The starting design was a 119-residue nanobody set against a HicB-like antitoxin from Enterobacterales.

Target sequence: MRYPVFVFMTKSGTYDGYFVDAIGCFFAGDTFDEALRDAELSFKQYMEVLAEDGGHTPAPSDEAACIDDPRLAQDNGVLAFVEIVHQA

Starting nanobody: QVQLQESGGGLVQAGGSLRLSCAASGTISHDYINGWYRQAPGKQREWVAGINRDGEAYYADFVKGRFTISRDNAKNTVFLQMNSLKPEDTAVYYCNRRYTRSGGGSYPWGKGTQVTVSS

This is the structural model for those sequences.
Amino acid sequence: MRYPVFVFMTKSGTYDGYFVDAIGCFFAGDTFDEALRDAELSFKQYMEVLAEDGGHTPAPSDEAACIDDPRLAQDNGVLAFVEIVHQA
Amino acid sequence: QVQLQESGGGLVQAGGSLRLSCAASGTISHDYINGWYRQAPGKQREWVAGINRDGEAYYADFVKGRFTISRDNAKNTVFLQMNSLKPEDTAVYYCNRRYTRSGGGSYPWGKGTQVTVSS
Repeated sequence: MRYPVFVFMTKSGTYDGYFVDAIGCFFAGDTFDEALRDAELSFKQYMEVLAEDGGHTPAPSDEAACIDDPRLAQDNGVLAFVEIVHQA
Repeated sequence: QVQLQESGGGLVQAGGSLRLSCAASGTISHDYINGWYRQAPGKQREWVAGINRDGEAYYADFVKGRFTISRDNAKNTVFLQMNSLKPEDTAVYYCNRRYTRSGGGSYPWGKGTQVTVSS
């Protein structure tokens, strides 16, 4: 499944980001590509905690819903997508 | 191995204040995102606040200016100052710290610290 993320360049020139559909699921990297790789790991860990708490993995928002999200413009972010493979 | 230890919880009247601490045992470098989460009985763990490597703070909408996250890198400790506490803030509070170096991830969750706000 393809999940939308917002990615922002930090003051120090690294990248921070978060999942649109997973409040508190943050990731980071020294480069944009490293940040996207960390996003996959971070979401996997988020899913593990969610399962322990009796919750279900959220459905991804589509691109149209994300373009109008005020958080994207607020921090001059970039919309990207992360492919998440759900474990059996 | 790094272990996280939350402290500073307790019983407080509505409108009161508490200051939570998250200390790391072991050697730890400056990480990217440090956050506070909470879990009330029968509910999922929910994000409260975060602070990035540059010291920029982020808060969940329900915080509404009542909480302040901060970090003391010299003491390897993250804090959550909680003011104007409400009964709905009653929960176990956990800290989480992420690292992004090769192999990236989060350090293991601690046991948390109980915050109980009486009406």

All structures and binding changes described here were predicted by computation, and none was observed experimentally. Numbering is sequential along each chain, without antibody conventions.

The nanobody lay across a target strand and the neighbouring helix. Its Y32, I33 and W47 covered target I23 to D30, while CDR2 residues N52 and D54 bonded to target D16 and T10 to S12. CDR3 met the helix, and framework Q39 and R45 held target D53. Every edit was to the nanobody, and each variant was compared with the parent sequence, the best design up to that point.

## Variant 1

I33->W and R98->L were made together. I33 had rested on target F26, while R98 had paired with target D38 and touched F26, S42 and Q45. Scored against the parent sequence, the variant had worse predicted binding. W33 added contacts with target D16 and F27, but L98 kept only F26, and framework hydrogen bonds to target G24 and D53 disappeared. The bulky indole may have disturbed the seating.

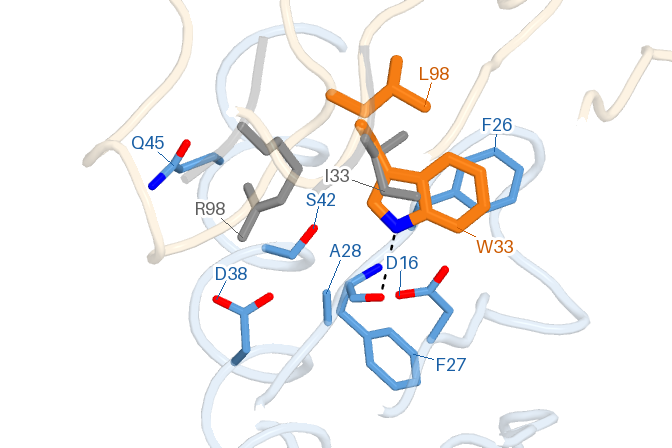
I33->W and R98->L near target D16, F26 and D38, with old side chains gray, new ones orange and target residues blue. Here and below, any dashes link polar atoms that lie close in one sampled model; the text follows the consensus of the predictions, so the two can differ.

## Variant 2

R98->M removed the same arginine, and G104->E replaced a glycine that grazed target L41. The pair was predicted to be favorable for binding and was carried forward. The pose shifted: M98 lay on target F26, E104 merely brushed Q45, and nanobody R45 gained a salt bridge to target E52. Flexible, nonpolar methionine plausibly suits the phenylalanine, though the edits were not separated.

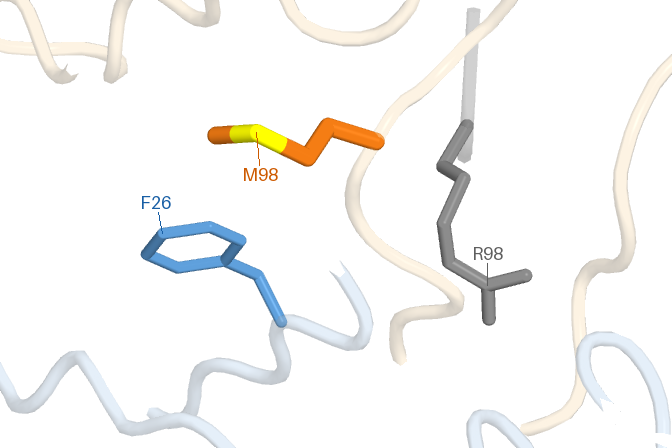
R98->M beside target F26, with the old binder laid onto the new pose.

## Variant 3

N52->K and Y99->L altered two hydrogen-bond partners of target D16; Y99 also covered target F26 to A28. This variant seemed, in the model, to bind far less strongly than the parent sequence. No reliable pose emerged, so losing both bonds is only a possible explanation.

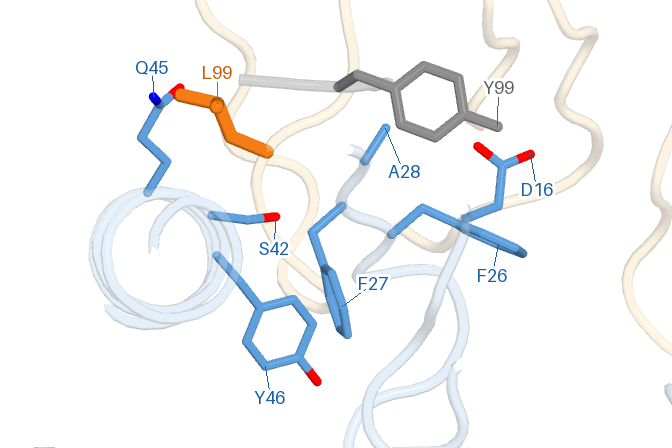
Y99->L near target D16 and F26 to A28, with the variant laid onto the earlier pose.

## Variant 4

E56->R, Y99->S and S106->D came next. E56 had touched target K11, close to the like-charged D16; Y99 lay along the strand, and the S106 backbone bonded to target Q45. In silico this looked like an upgrade, and all three edits were kept. R56 formed a salt bridge with target D75, S99 bonded to A28 and D38, and D106 barely reached Q45. Nanobody Y32 regained its hold on target A28 to D30. Trading repulsion for an ion pair probably contributed.

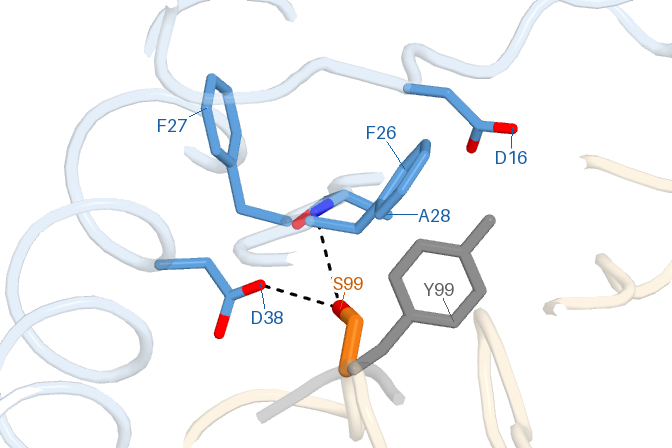
Y99->S among target D16, F26 to A28 and D38.

## Variant 5

I33->F and M98->Y replaced two residues lying on target F26, and S99->Y replaced the serine bonded to A28 and D38. Binding dropped, according to the model. F33 spread along the strand and Y98 bonded to target D38, but Y99 found no stable partner. Three aromatic rings may have overfilled this space.

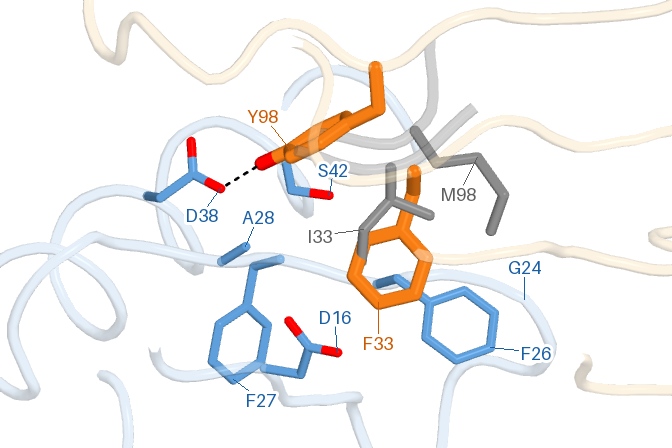
I33->F and M98->Y around target F26 to A28, D38 and S42.

## Variant 6

Y32->Q removed the ring on target A28 to D30, D54->Y removed the carboxylate bonded to target T10 to S12, and N96->D changed a residue without steady contact. Together they were predicted to impair binding severely. The complex could not be placed with confidence, perhaps because two anchors went at once.

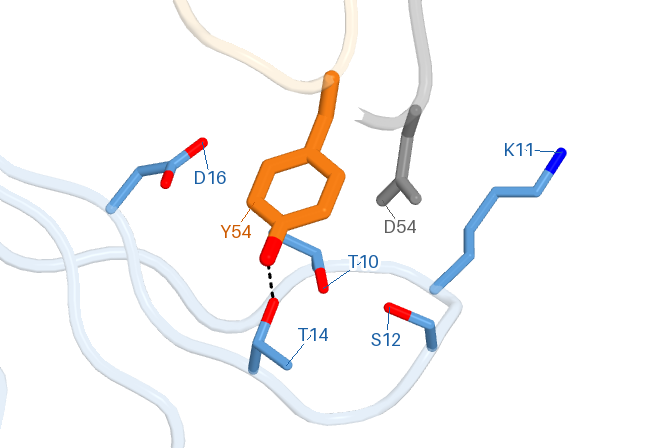
D54->Y beside target T10, K11 and S12.

## Variant 7

I33->Y, R53->K and R56->M changed residues that respectively lay on target F26, grazed D30 and paired with D75. Computed binding was judged worse than that of the parent sequence. Y33 bonded to target D16, but nanobody Y58 lost its own bond there, and neither K53 nor M56 engaged. The tyrosine apparently just displaced an existing partner, while the salt bridge was forfeited.

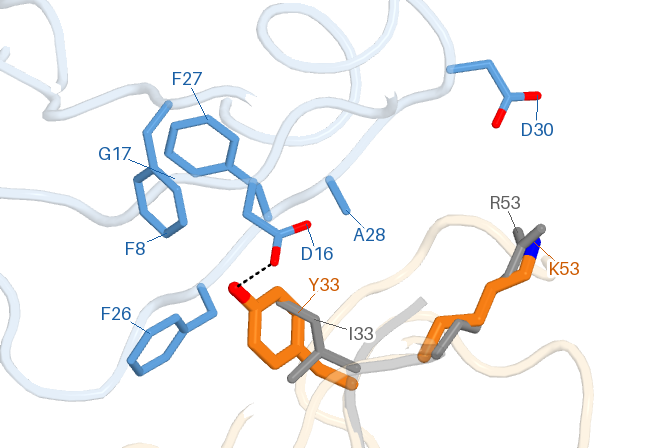
I33->Y and R53->K near target D16, F26 and D30.

## Variant 8

D54->P, Y58->L and T100->W were combined. D54 had held the target T10 to S12 turn, Y58 had stacked against F8 and F26 while bonding to D16, and T100 had skimmed D38. The set was predicted to be very unfavorable. There was no trustworthy pose to inspect, but neither proline nor leucine could supply the original side-chain hydrogen bonds.

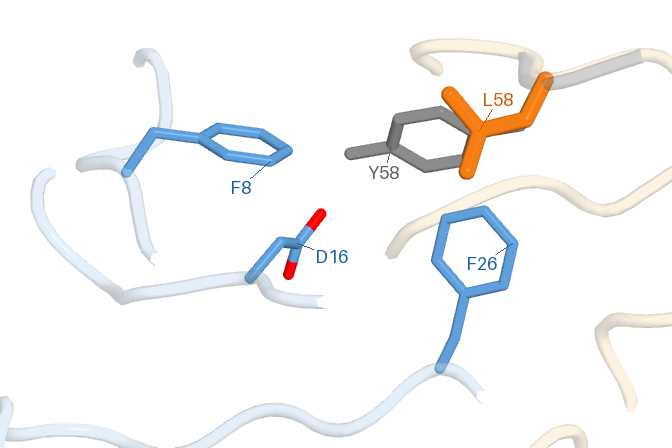
Y58->L near target F8, D16 and F26, with the variant laid onto the earlier pose.

## Variant 9

Y58->R and M98->N changed two residues on target F26, and S99->E changed one bonded to target D38. The modelled variant appeared to bind much more weakly than the parent sequence. Its placement was uncertain. Polar groups on a hydrophobic patch and an acid near D38 are both plausible liabilities.

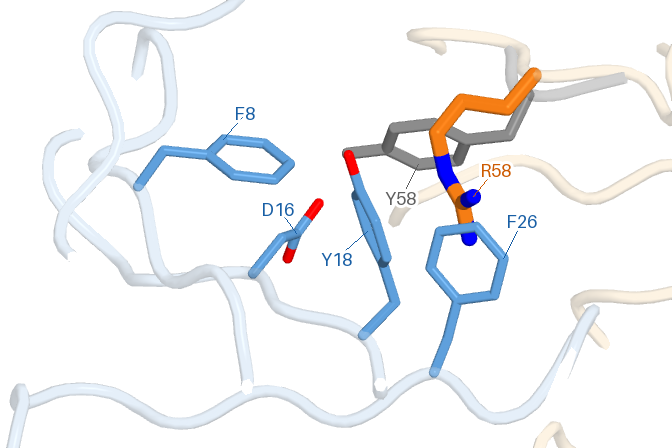
Y58->R near target F8, D16 and F26, with the variant laid onto the earlier pose.

## Variant 10

R97->S changed a residue with no lasting target contact, and S99->M again replaced the partner of target A28 and D38. Checked computationally, this looked like a downgrade. S97 stayed unengaged, M99 touched D38 without hydrogen bonding, and nanobody M98 left target F26. The longer side chain at 99 may have displaced its neighbour.

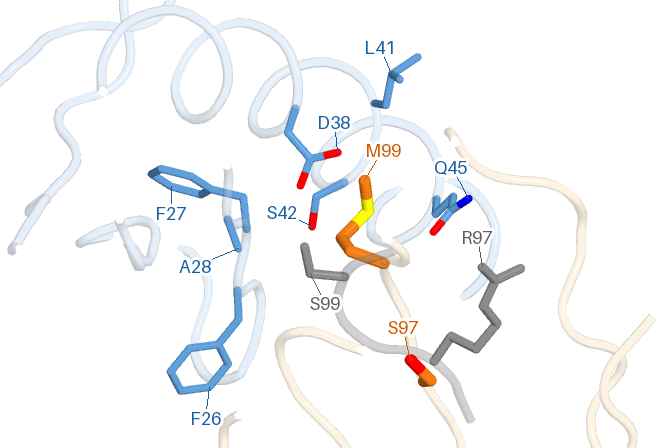
S99->M and R97->S near target F26 to A28 and D38.

## Variant 11

R56->L removed the partner of target D75, Y58->F removed the hydroxyl bonded to target D16, and R97->T changed a noncontacting residue. Predicted binding fell. L56 and T97 made no steady contact, and F58 kept target F26 but lost F8 and D16. Hydrophobic replacements apparently could not make up for the two polar links.

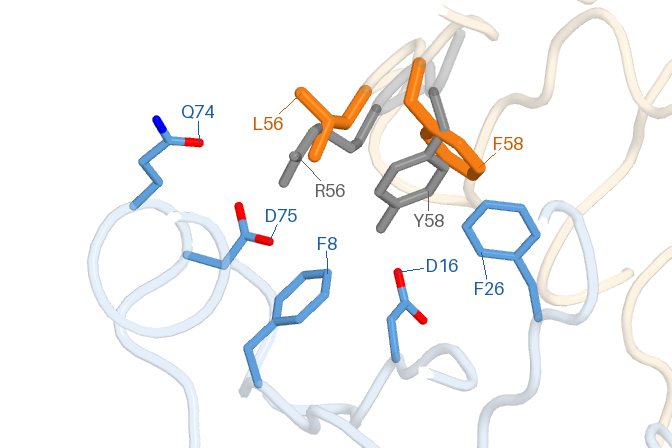
Y58->F and R56->L near target F8, D16, F26 and D75.

## Variant 12

Y58->A took away the ring on target F8 and F26 along with its D16 bond, while N96->V altered a residue with no steady partner. These edits greatly impaired modelled binding. Neither new residue engaged the target. Since only position 58 had contacts to lose, the tyrosine was the likelier cause.

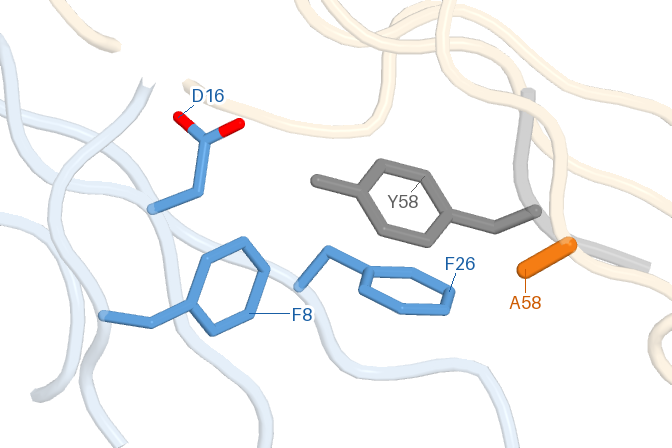
Y58->A facing target F8, D16 and F26.

## Variant 13

N34->Q, T100->Q and R101->I changed largely idle positions, of which only T100 grazed target D38. Predicted binding was judged better, and this became the parent sequence. Q100 lay against target L41, S42 and Q45, I101 lay against E34 and D38, and both bonded to D38 through their backbones. Q34 remained unengaged. Nanobody R53 gained a salt bridge to target D30, although S99 lost its hydrogen bonds. A closer fit of CDR3 along the helix probably outweighed that loss.

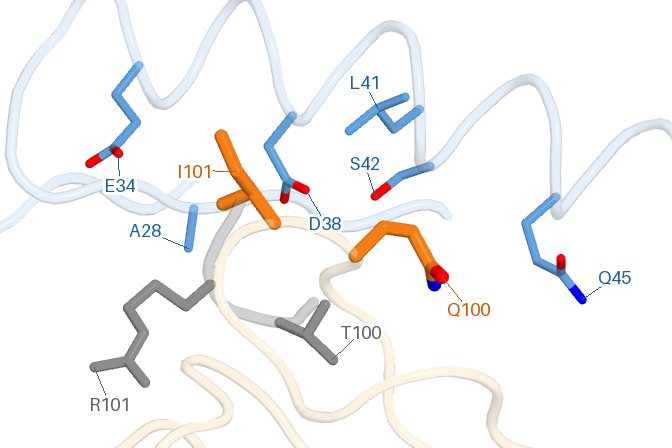
T100->Q and R101->I along target E34, D38, L41, S42 and Q45.

## Variant 14

Y32->N, I33->V and S99->N were applied together. Y32 had covered target A28 to D30, I33 had touched F26 and A28, and S99 had only glancing contacts. The combination was computed to be highly unfavorable. N32 disengaged, V33 kept only F26, and N99 barely met the target, while nanobody M98 and I101 each lost a helix contact. The smaller CDR1 side chains probably left the strand poorly covered.

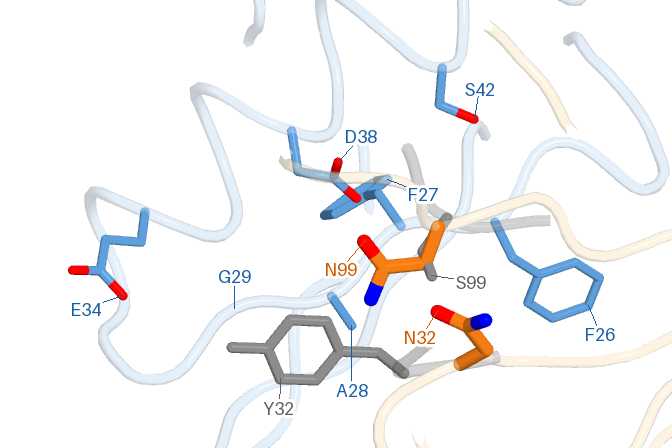
S99->N and Y32->N near target F26 to G29 and D38.

## Variant 15

N52->H, M98->K and Q100->Y replaced, in turn, a partner of target D16, the methionine on G24 and F26, and the glutamine along the helix. The prediction suggested far weaker binding than for the parent sequence. In a shifted pose, H52 touched D16 without bonding, K98 paired with D38, and Y100 took over target G29 and D30 from nanobody Y32. The new contacts seem to have come at the expense of better ones.

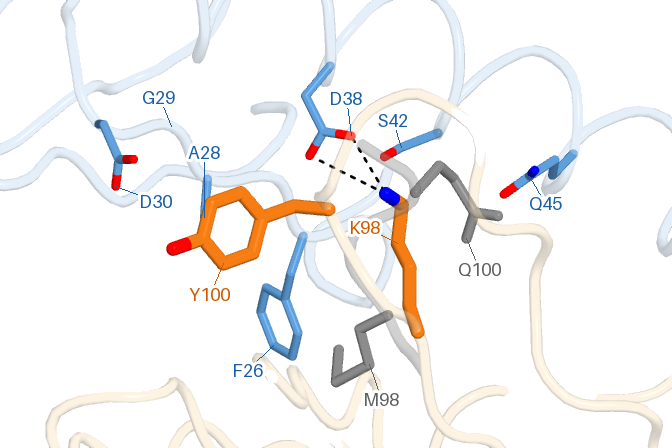
Q100->Y and M98->K near target F26, A28 to D30 and D38.

## Variant 16

R56->N, Y58->L and Q100->Y changed the residues holding target D75, the F8, D16 and F26 patch, and the helix, respectively. In silico this was a large downgrade. N56 had no stable partner, L58 retained only F26, and Y100 barely touched A28 and D38. CDR1 also loosened, so the damage was probably spread across all three loops.

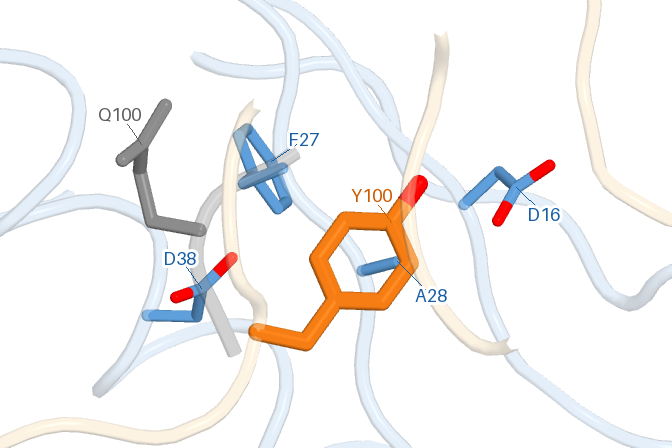
Q100->Y near target A28 and D38, with the old binder laid onto the new pose.

## Variant 17

D54->Q and R56->H altered the links to target T10 to S12 and D75, while S102->Y changed a noncontacting residue. Binding dropped steeply in the model. No dependable pose was obtained, but losing both CDR2 charges could have released that edge of the interface.

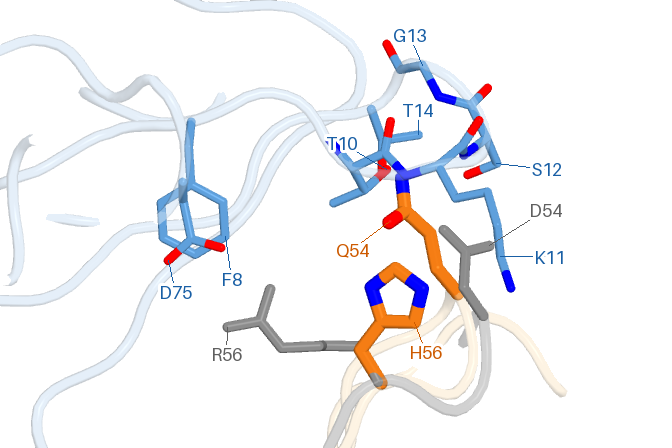
D54->Q and R56->H near target T10 to S12 and D75, with the variant laid onto the earlier pose.

## The final design

Variant 13 was the best overall, with a confidently modelled interface and far better predicted binding than the start. It carried N34->Q, E56->R, R98->M, Y99->S, T100->Q, R101->I, G104->E and S106->D.

Final nanobody: QVQLQESGGGLVQAGGSLRLSCAASGTISHDYIQGWYRQAPGKQREWVAGINRDGRAYYADFVKGRFTISRDNAKNTVFLQMNSLKPEDTAVYYCNRMSQISGEGDYPWGKGTQVTVSS

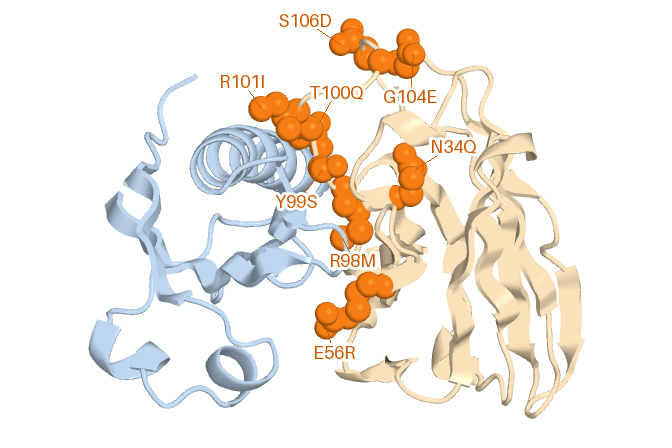
The final complex, with the target pale blue, the binder pale orange and side chains differing from the start as orange spheres.

## What the target wants

The predictions favored nonpolar cover for target F26, supplied by nanobody I33, W47, Y58 and M98, with Y32 over target A28 to D30. Around this they favored matched polar groups: nanobody N52 and the Y58 hydroxyl for target D16, D54 for the T10 to S12 turn, and arginines at 45, 53 and 56 for target E52/D53, D30 and D75, respectively. Along the helix, they favored Q100 and I101, with a small serine at 99.

They disfavored aromatics at 33 or 100, larger replacements for S99, and any tested substitution of Y32, N52, D54, R56 or Y58. Because edits always came in groups, these preferences are inferences, but extra contacts repeatedly failed to pay when established ones were lost.